Antibody variants against bacterioferritin-associated ferredoxin

The target is bacterial bacterioferritin-associated ferredoxin: MYVCLCHGVTDRQIRQAAEEGCRSMRQLGKEMGVGRQCGRCASTAREILRECQTEEYMTLAGMLAQPA

The starting antibody Fv, numbered sequentially along each chain, is: VH: EVQLVQSGAEVKKPGASVKVSCKASGYTFTNYIMHWVRQAPGQGLEWIGGIHPKNDATIYRRKFQGRVTMTADTSTSTVYMELSSLRSEDTAVYYCARDEIGSLDYWGQGTLVTVSS VL: DVQVTQSPSSLSASVGDRVTITCRSSQSLADSNGVNYLSWYLHKPGKAPQLLIYEADERASGVPDRFSGSGSGTDFTLTISSLQPEDFATYYCMQSRSSTFTFGQGTKVEIK

Backbone model:
Amino acid sequence: MYVCLCHGVTDRQIRQAAEEGCRSMRQLGKEMGVGRQCGRCASTAREILRECQTEEYMTLAGMLAQPA
Amino acid sequence: EVQLVQSGAEVKKPGASVKVSCKASGYTFTNYIMHWVRQAPGQGLEWIGGIHPKNDATIYRRKFQGRVTMTADTSTSTVYMELSSLRSEDTAVYYCARDEIGSLDYWGQGTLVTVSS
Amino acid sequence: DVQVTQSPSSLSASVGDRVTITCRSSQSLADSNGVNYLSWYLHKPGKAPQLLIYEADERASGVPDRFSGSGSGTDFTLTISSLQPEDFATYYCMQSRSSTFTFGQGTKVEIK
């Protein structure tokens, strides 16, 4: 699904950037143009980054909680 | 308007436990990690740990591992931090704070926990 | 763990002064894309801490433009261009590059 129609950016592209380490709206704007034209796509993109943070946090919590 | 409202001050004896609450409003509770930070008298800020309310995943600073338990109640939008086996060194103001992708953008008002014999 | 050290521990200044506070980490806080996971907070007695700067140099919403952040990697600076009476407080940097967060020890800014 497209998140930013002005730049042709999809939710899948944003999720892939987050999996590659991107957690910054500034970087999404710099690399893909997200949030530079209108605030509506910025809000949706930020929500996607938070969903990726959620998944990463659960993975890290499972790893750190394991007994020796 | 984002607000984090914490429970009131507590006085405890060494060896007891304390459970501090943090009620969130003004945002989607399950979308943000909540952290706990404390400040002992005359000391700086110390991060304790965090919980994600969506899946109850927790990460604690190692020095608190085994003494701290964080829980979330999505029906009341409330996070709890329980600290057991209290010592005088645990006397501090305890804050909850919301994680906005690696920064703590909103903070609760703080809860003073006093541990004294 | 990533250690974060602030300098100075305290300073005295007058209203209108330019103040700089430094924060040094034991490991780089930059990700592979150059984003620095360092934030700055203001804390007054009896009040909750307040976020000032995130990602090393981005001002949080509602923060006056006299506050600015700079630096990358391991060395970071908070600058207050013209100190105001309400700016006398303790300032903390915090790293969030790792899964466990770390605050600096704080810098107390006092009236000269």

Every structure and every effect on binding described here comes from computation, with no experiment behind it.

1. What does light Asn33→Tyr do in CDR-L1? Predicted binding hardly changes, so the starting design remains the incumbent, the best so far and the base for the next mutant. Tyrosine trades asparagine's hydrogen bond to target Gln27 for one to Glu20 and spreads over target Gly21, Cys22 and Glu31, while heavy Lys54 loses touch with target Thr54. The wider footprint brings no net gain.

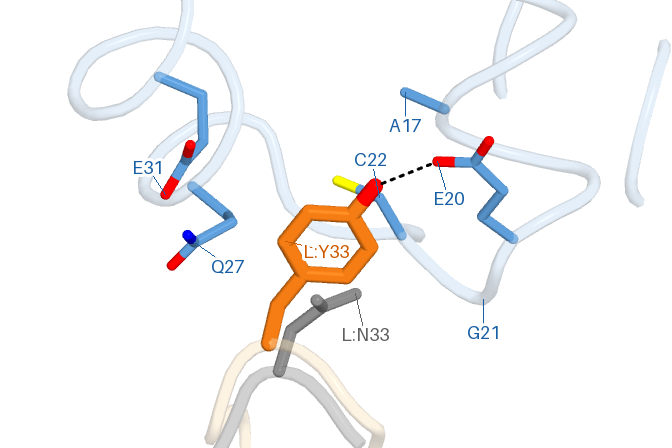
Light Asn33→Tyr near target Glu20, Cys22 and Gln27, with the old side chain gray, the new one orange and target residues blue. The close-ups each come from a single predicted structure, whose polar contacts are dashed; the text counts only contacts that most of the models share.

2. How does heavy Ile101→Leu fare in CDR-H3? It is predicted to bind better and becomes the incumbent. Isoleucine lies against target Arg23 and Arg50, whereas leucine meets target Leu49 and Arg50. Heavy Lys54 again leaves target Thr54. Moving the side chain's branch outward probably gives a better hydrophobic fit against the target helix.

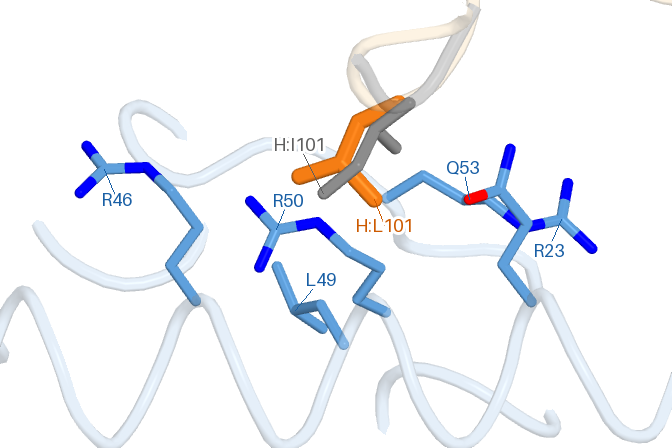
Heavy Ile101→Leu with target Arg23, Leu49 and Arg50.

3. What about heavy Ala57→Val / light Glu55→Asp, in CDR-H2 and CDR-L2? This mutant comes out behind in the prediction. It cannot be placed reliably, so its contacts are unknown. In the incumbent, the alanine touches target Tyr57 and Met58, and the glutamate hydrogen-bonds to target Ser24 and forms a salt bridge with Arg26. Valine may crowd the helix, or the shorter aspartate may fall short of its partners.

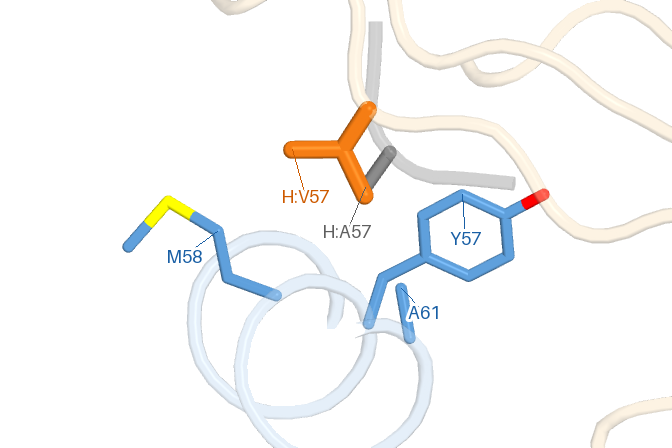
Heavy Ala57→Val beside target Tyr57, Met58 and Ala61.

4. What follows from heavy Ile59→Met / heavy Leu101→Gln? The pair is far less likely to bind, by the model, and yields no dependable structure. It gives up a branched CDR-H2 side chain nestled against target Tyr57, Leu60, Ala61 and Leu64, and puts a polar amide where leucine meets target Leu49. Either replacement could spoil a hydrophobic contact.

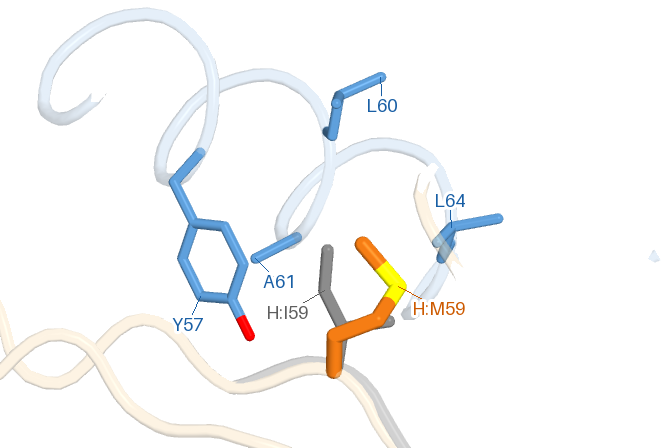
Heavy Ile59→Met, overlaid on the earlier design's pose, with target Tyr57, Leu60, Ala61 and Leu64.

5. How does heavy Leu101→Tyr compare with the incumbent? It is predicted to bind worse. Its position on the target is uncertain, but a broad ring with a hydroxyl plausibly fits poorly where leucine rests on target Leu49 and Arg50.

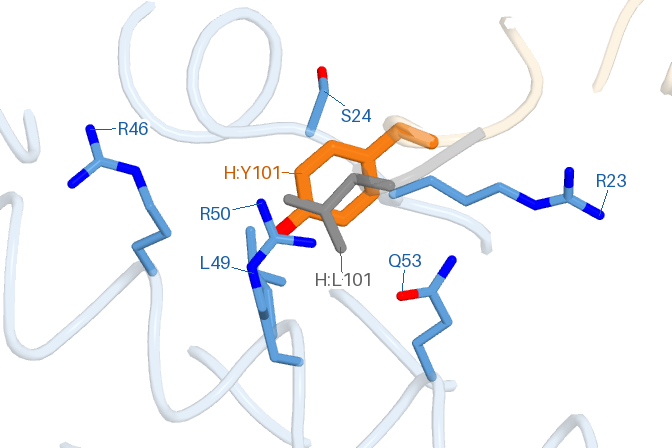
Heavy Leu101→Tyr among target Arg23, Leu49, Arg50 and Gln53.

6. What happens with light Asn33→Gln? The prediction is about level, and the incumbent stays. The longer amide touches target Gln27 just as asparagine does. A backbone hydrogen bond appears between light Glu55 and target Arg26, without evident benefit.

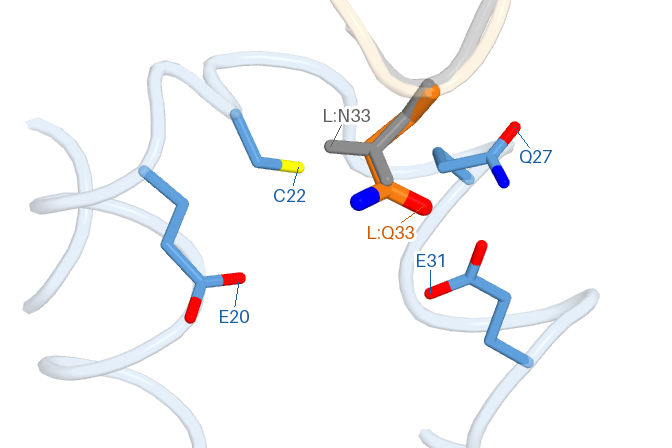
Light Asn33→Gln near target Glu20, Gln27 and Glu31.

7. And light Ser32→Arg, next door in CDR-L1? By the model it is about as likely to bind, and it is not kept. Serine hydrogen-bonds to the backbone of target Glu20, while arginine simply leans against that residue. Although the charges are opposite, no salt bridge appears.

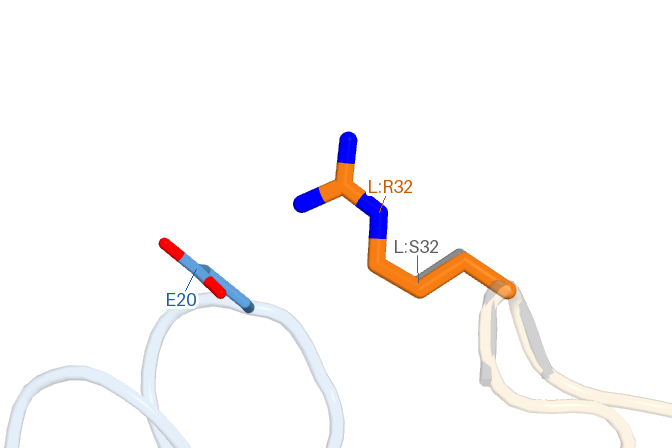
Light Ser32→Arg beside target Glu20.

8. Where does heavy Asn55→Val, in CDR-H2, rank? It roughly ties in the prediction, leaving the incumbent in place. Valine retains asparagine's contact with target Met58 and adds Thr54, and light Glu55 gains a backbone hydrogen bond with target Arg26. This spot seems to accept a modest side chain, polar or not.

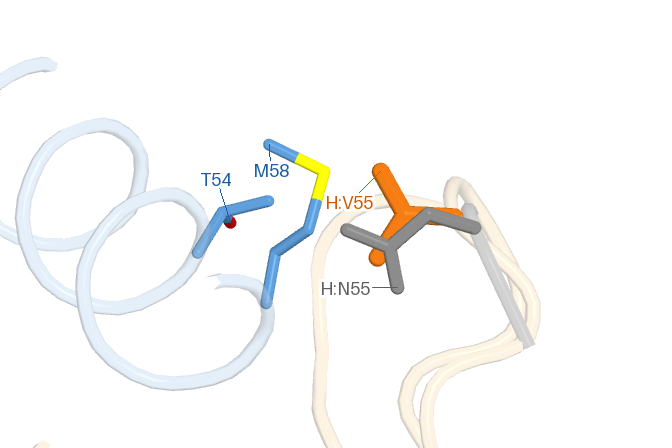
Heavy Asn55→Val with target Thr54 and Met58.

9. What comes of heavy His52→Leu / light Ala30→Val, in CDR-H2 and CDR-L1? Modelled binding is much the same, and neither replacement is carried forward. Leucine loses histidine's hydrogen bond to target Thr54, but still touches Thr54 and Tyr57 and reaches Met58. Heavy Ile59 gains a backbone hydrogen bond with target Tyr57. Light residue 30 makes no lasting contact in either form, so the histidine's bond looks replaceable.

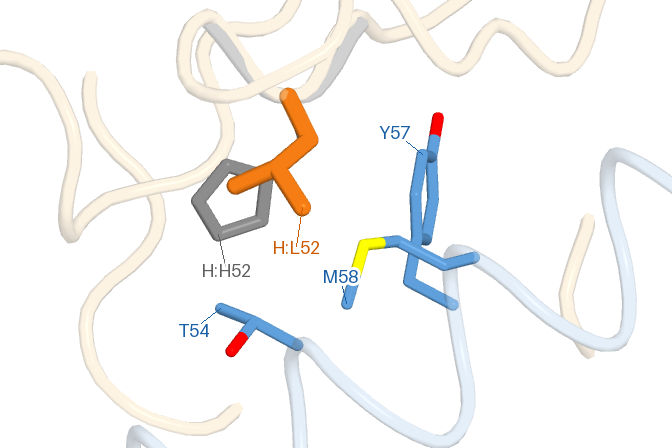
Heavy His52→Leu with target Thr54, Tyr57 and Met58.

10. How does light Asn33→Tyr do with heavy Leu101 present? Once more the prediction barely moves, and the incumbent holds. Asparagine touches only target Gln27, and tyrosine adds target Cys22 and a hydrogen bond to Glu20. Extra contacts need not make a better interface.

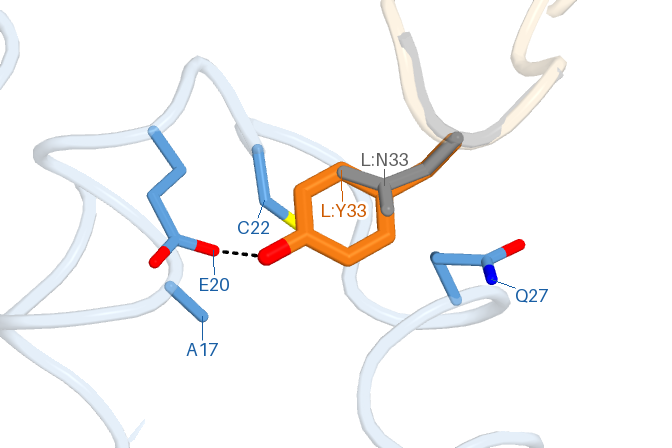
Light Asn33→Tyr near target Ala17, Glu20, Cys22 and Gln27.

11. What is the effect of heavy His52→Pro? The mutant comes out ahead in the prediction and is the new incumbent. Proline stays against target Thr54 and Tyr57 without the hydrogen bond to Thr54, and heavy Ala57 slips off target Tyr57. Meanwhile heavy Asn31 in CDR-H1 gains hydrogen bonds to target Arg50 and the backbone of Glu47. The more compact residue may let the neighboring loop settle onto the helix.

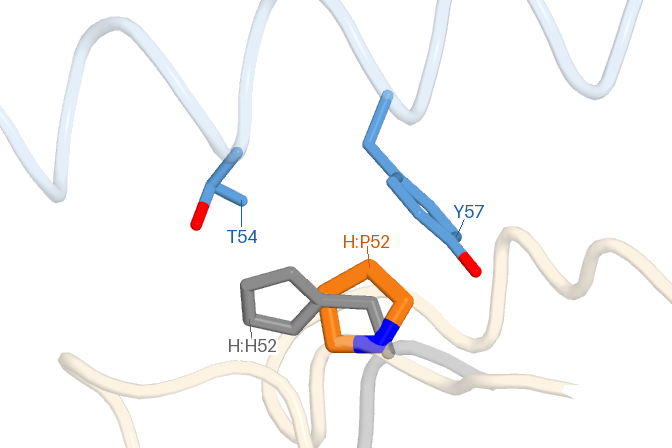
Heavy His52→Pro beside target Thr54 and Tyr57.

12. How does heavy Leu101→Tyr / light Asn33→Gln turn out? It is predicted to bind far worse, and no trustworthy complex emerges. The leucine's contacts with target Leu49 and Arg50 and the asparagine's with target Gln27 are both at stake. Tyrosine is the likelier cause, since on the previous incumbent it is a setback alone while glutamine alone is neutral.

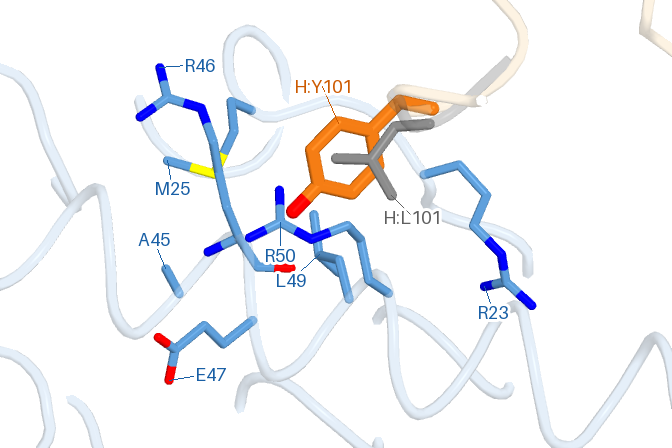
Heavy Leu101→Tyr, overlaid on the earlier design's pose, with target Arg23, Arg46, Leu49 and Arg50.

13. What does heavy Leu101→Ser bring? By the model, binding becomes far less likely. The bound arrangement is unresolved, but a small polar serine probably cannot cover target Leu49 and the hydrocarbon stem of Arg50 as leucine does. Together with the other mutants here, this suggests a need for a medium-sized aliphatic group.

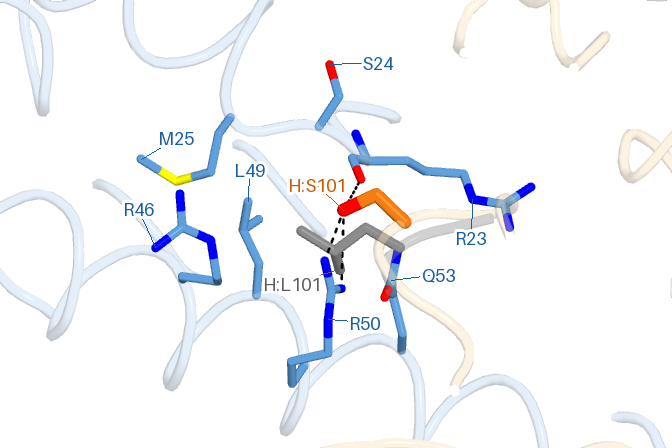
Heavy Leu101→Ser among target Arg23, Leu49, Arg50 and Gln53.

14. What about heavy Pro52→Tyr? It falls far behind in the prediction, with no reliable placement on the target. Proline sits against target Thr54 and Tyr57, in a space that also accommodates histidine or leucine. Tyrosine may simply be too large for it.

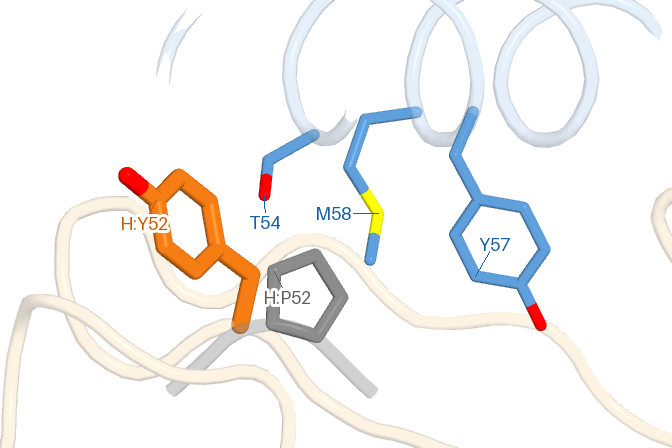
Heavy Pro52→Tyr with target Thr54, Tyr57 and Met58.

15. How does heavy Ile33→Ser / heavy Gly102→His fare, in CDR-H1 and CDR-H3? Predicted binding is far worse, and the new contacts cannot be established. In the incumbent, the isoleucine rests on target Tyr57 and Gln53, and the glycine just grazes that glutamine. Serine may remove useful nonpolar surface and histidine may lack room, but their effects cannot be separated.

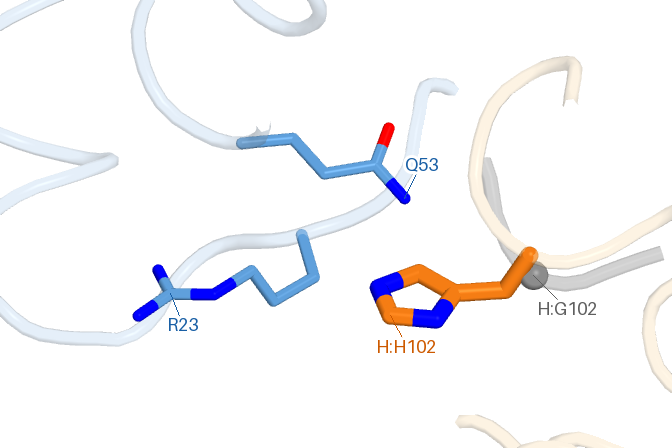
Heavy Gly102→His near target Arg23 and Gln53.

16. What happens with heavy Pro52→Ala / light Tyr37→Phe, in CDR-H2 and CDR-L1? This mutant is more likely to bind, by the model, and takes over as incumbent. Alanine keeps contact with target Tyr57 but not Thr54, whose backbone now hydrogen-bonds to heavy Asn55. Heavy Ala57 regains target Tyr57. Phenylalanine still lies against target Arg23 but loses tyrosine's hydrogen bond to its backbone, and light Glu55 fits less closely against target Ser24. CDR-H2 may be better seated, though neither replacement can be credited alone.

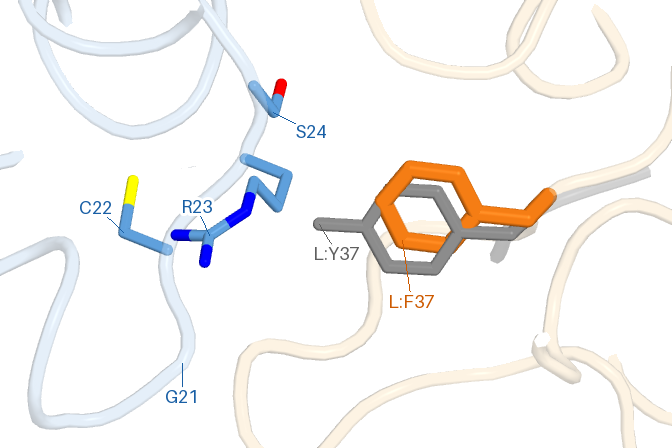
Light Tyr37→Phe with target Gly21, Cys22, Arg23 and Ser24.

17. Where does heavy Gly50→Ile, in CDR-H2, rank? It comes out far behind the incumbent in the prediction. Glycine's backbone hydrogen bond to target Tyr57 gives way to plain contact with isoleucine. Heavy Asn31 also rearranges its hydrogen bonds to target Glu47 and Arg50 and no longer nestles against the arginine. The added bulk likely displaces target Tyr57 and shifts the surrounding interface.

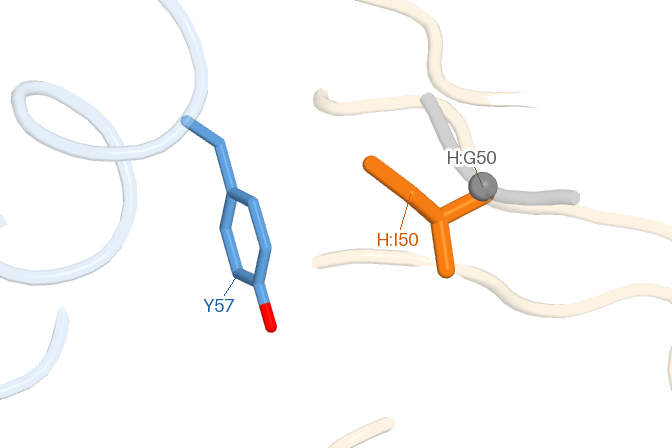
Heavy Gly50→Ile beside target Tyr57.

The best design overall is mutant 16, which differs from the start by heavy His52→Ala / heavy Ile101→Leu / light Tyr37→Phe. It is predicted to bind far better than the start, with moderate confidence in the modelled interface.

Its sequence is: VH: EVQLVQSGAEVKKPGASVKVSCKASGYTFTNYIMHWVRQAPGQGLEWIGGIAPKNDATIYRRKFQGRVTMTADTSTSTVYMELSSLRSEDTAVYYCARDELGSLDYWGQGTLVTVSS VL: DVQVTQSPSSLSASVGDRVTITCRSSQSLADSNGVNFLSWYLHKPGKAPQLLIYEADERASGVPDRFSGSGSGTDFTLTISSLQPEDFATYYCMQSRSSTFTFGQGTKVEIK

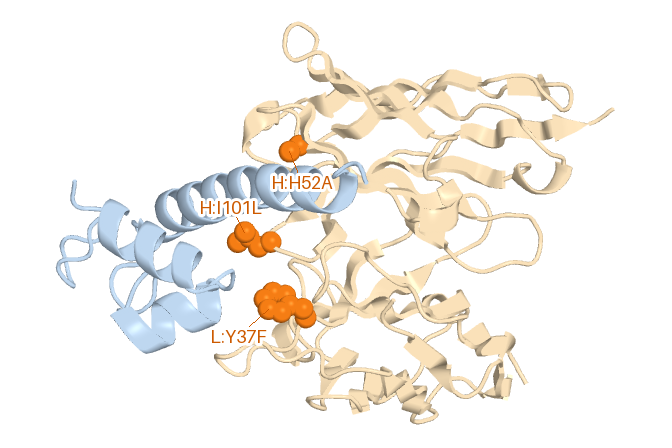
The whole final complex, with the target pale blue, the binder pale orange and the side chains that differ from the start as orange spheres.

What, then, does this target want from a binder? The predictions favor a heavy chain that lays aliphatic side chains along the target's helical stretch from Arg46 to Leu64. Heavy Leu101 covers target Leu49 and Arg50 and ranks best of the residues tried there. Heavy Ile33, Ala57 and Ile59 surround target Tyr57, with glycine at heavy 50 and a compact alanine or proline at heavy 52 apparently leaving it room. Polar groups flank this patch: heavy Asn31, Tyr32 and Glu100 engage target Arg50, and heavy Asp99 hydrogen-bonds to target Gln53.

On the light chain, the favored design offers acidic Glu55, Asp57 and Glu58 to target Arg26 and an aromatic ring at light 37 to target Arg23, though none of these is tested alone. The replacements at light 32, light 33 and heavy 55 make little predicted difference, even when they add contacts. The predictions disfavor small polar or bulky aromatic residues at heavy 101, a large ring like tyrosine's at heavy 52, and added bulk at heavy 50.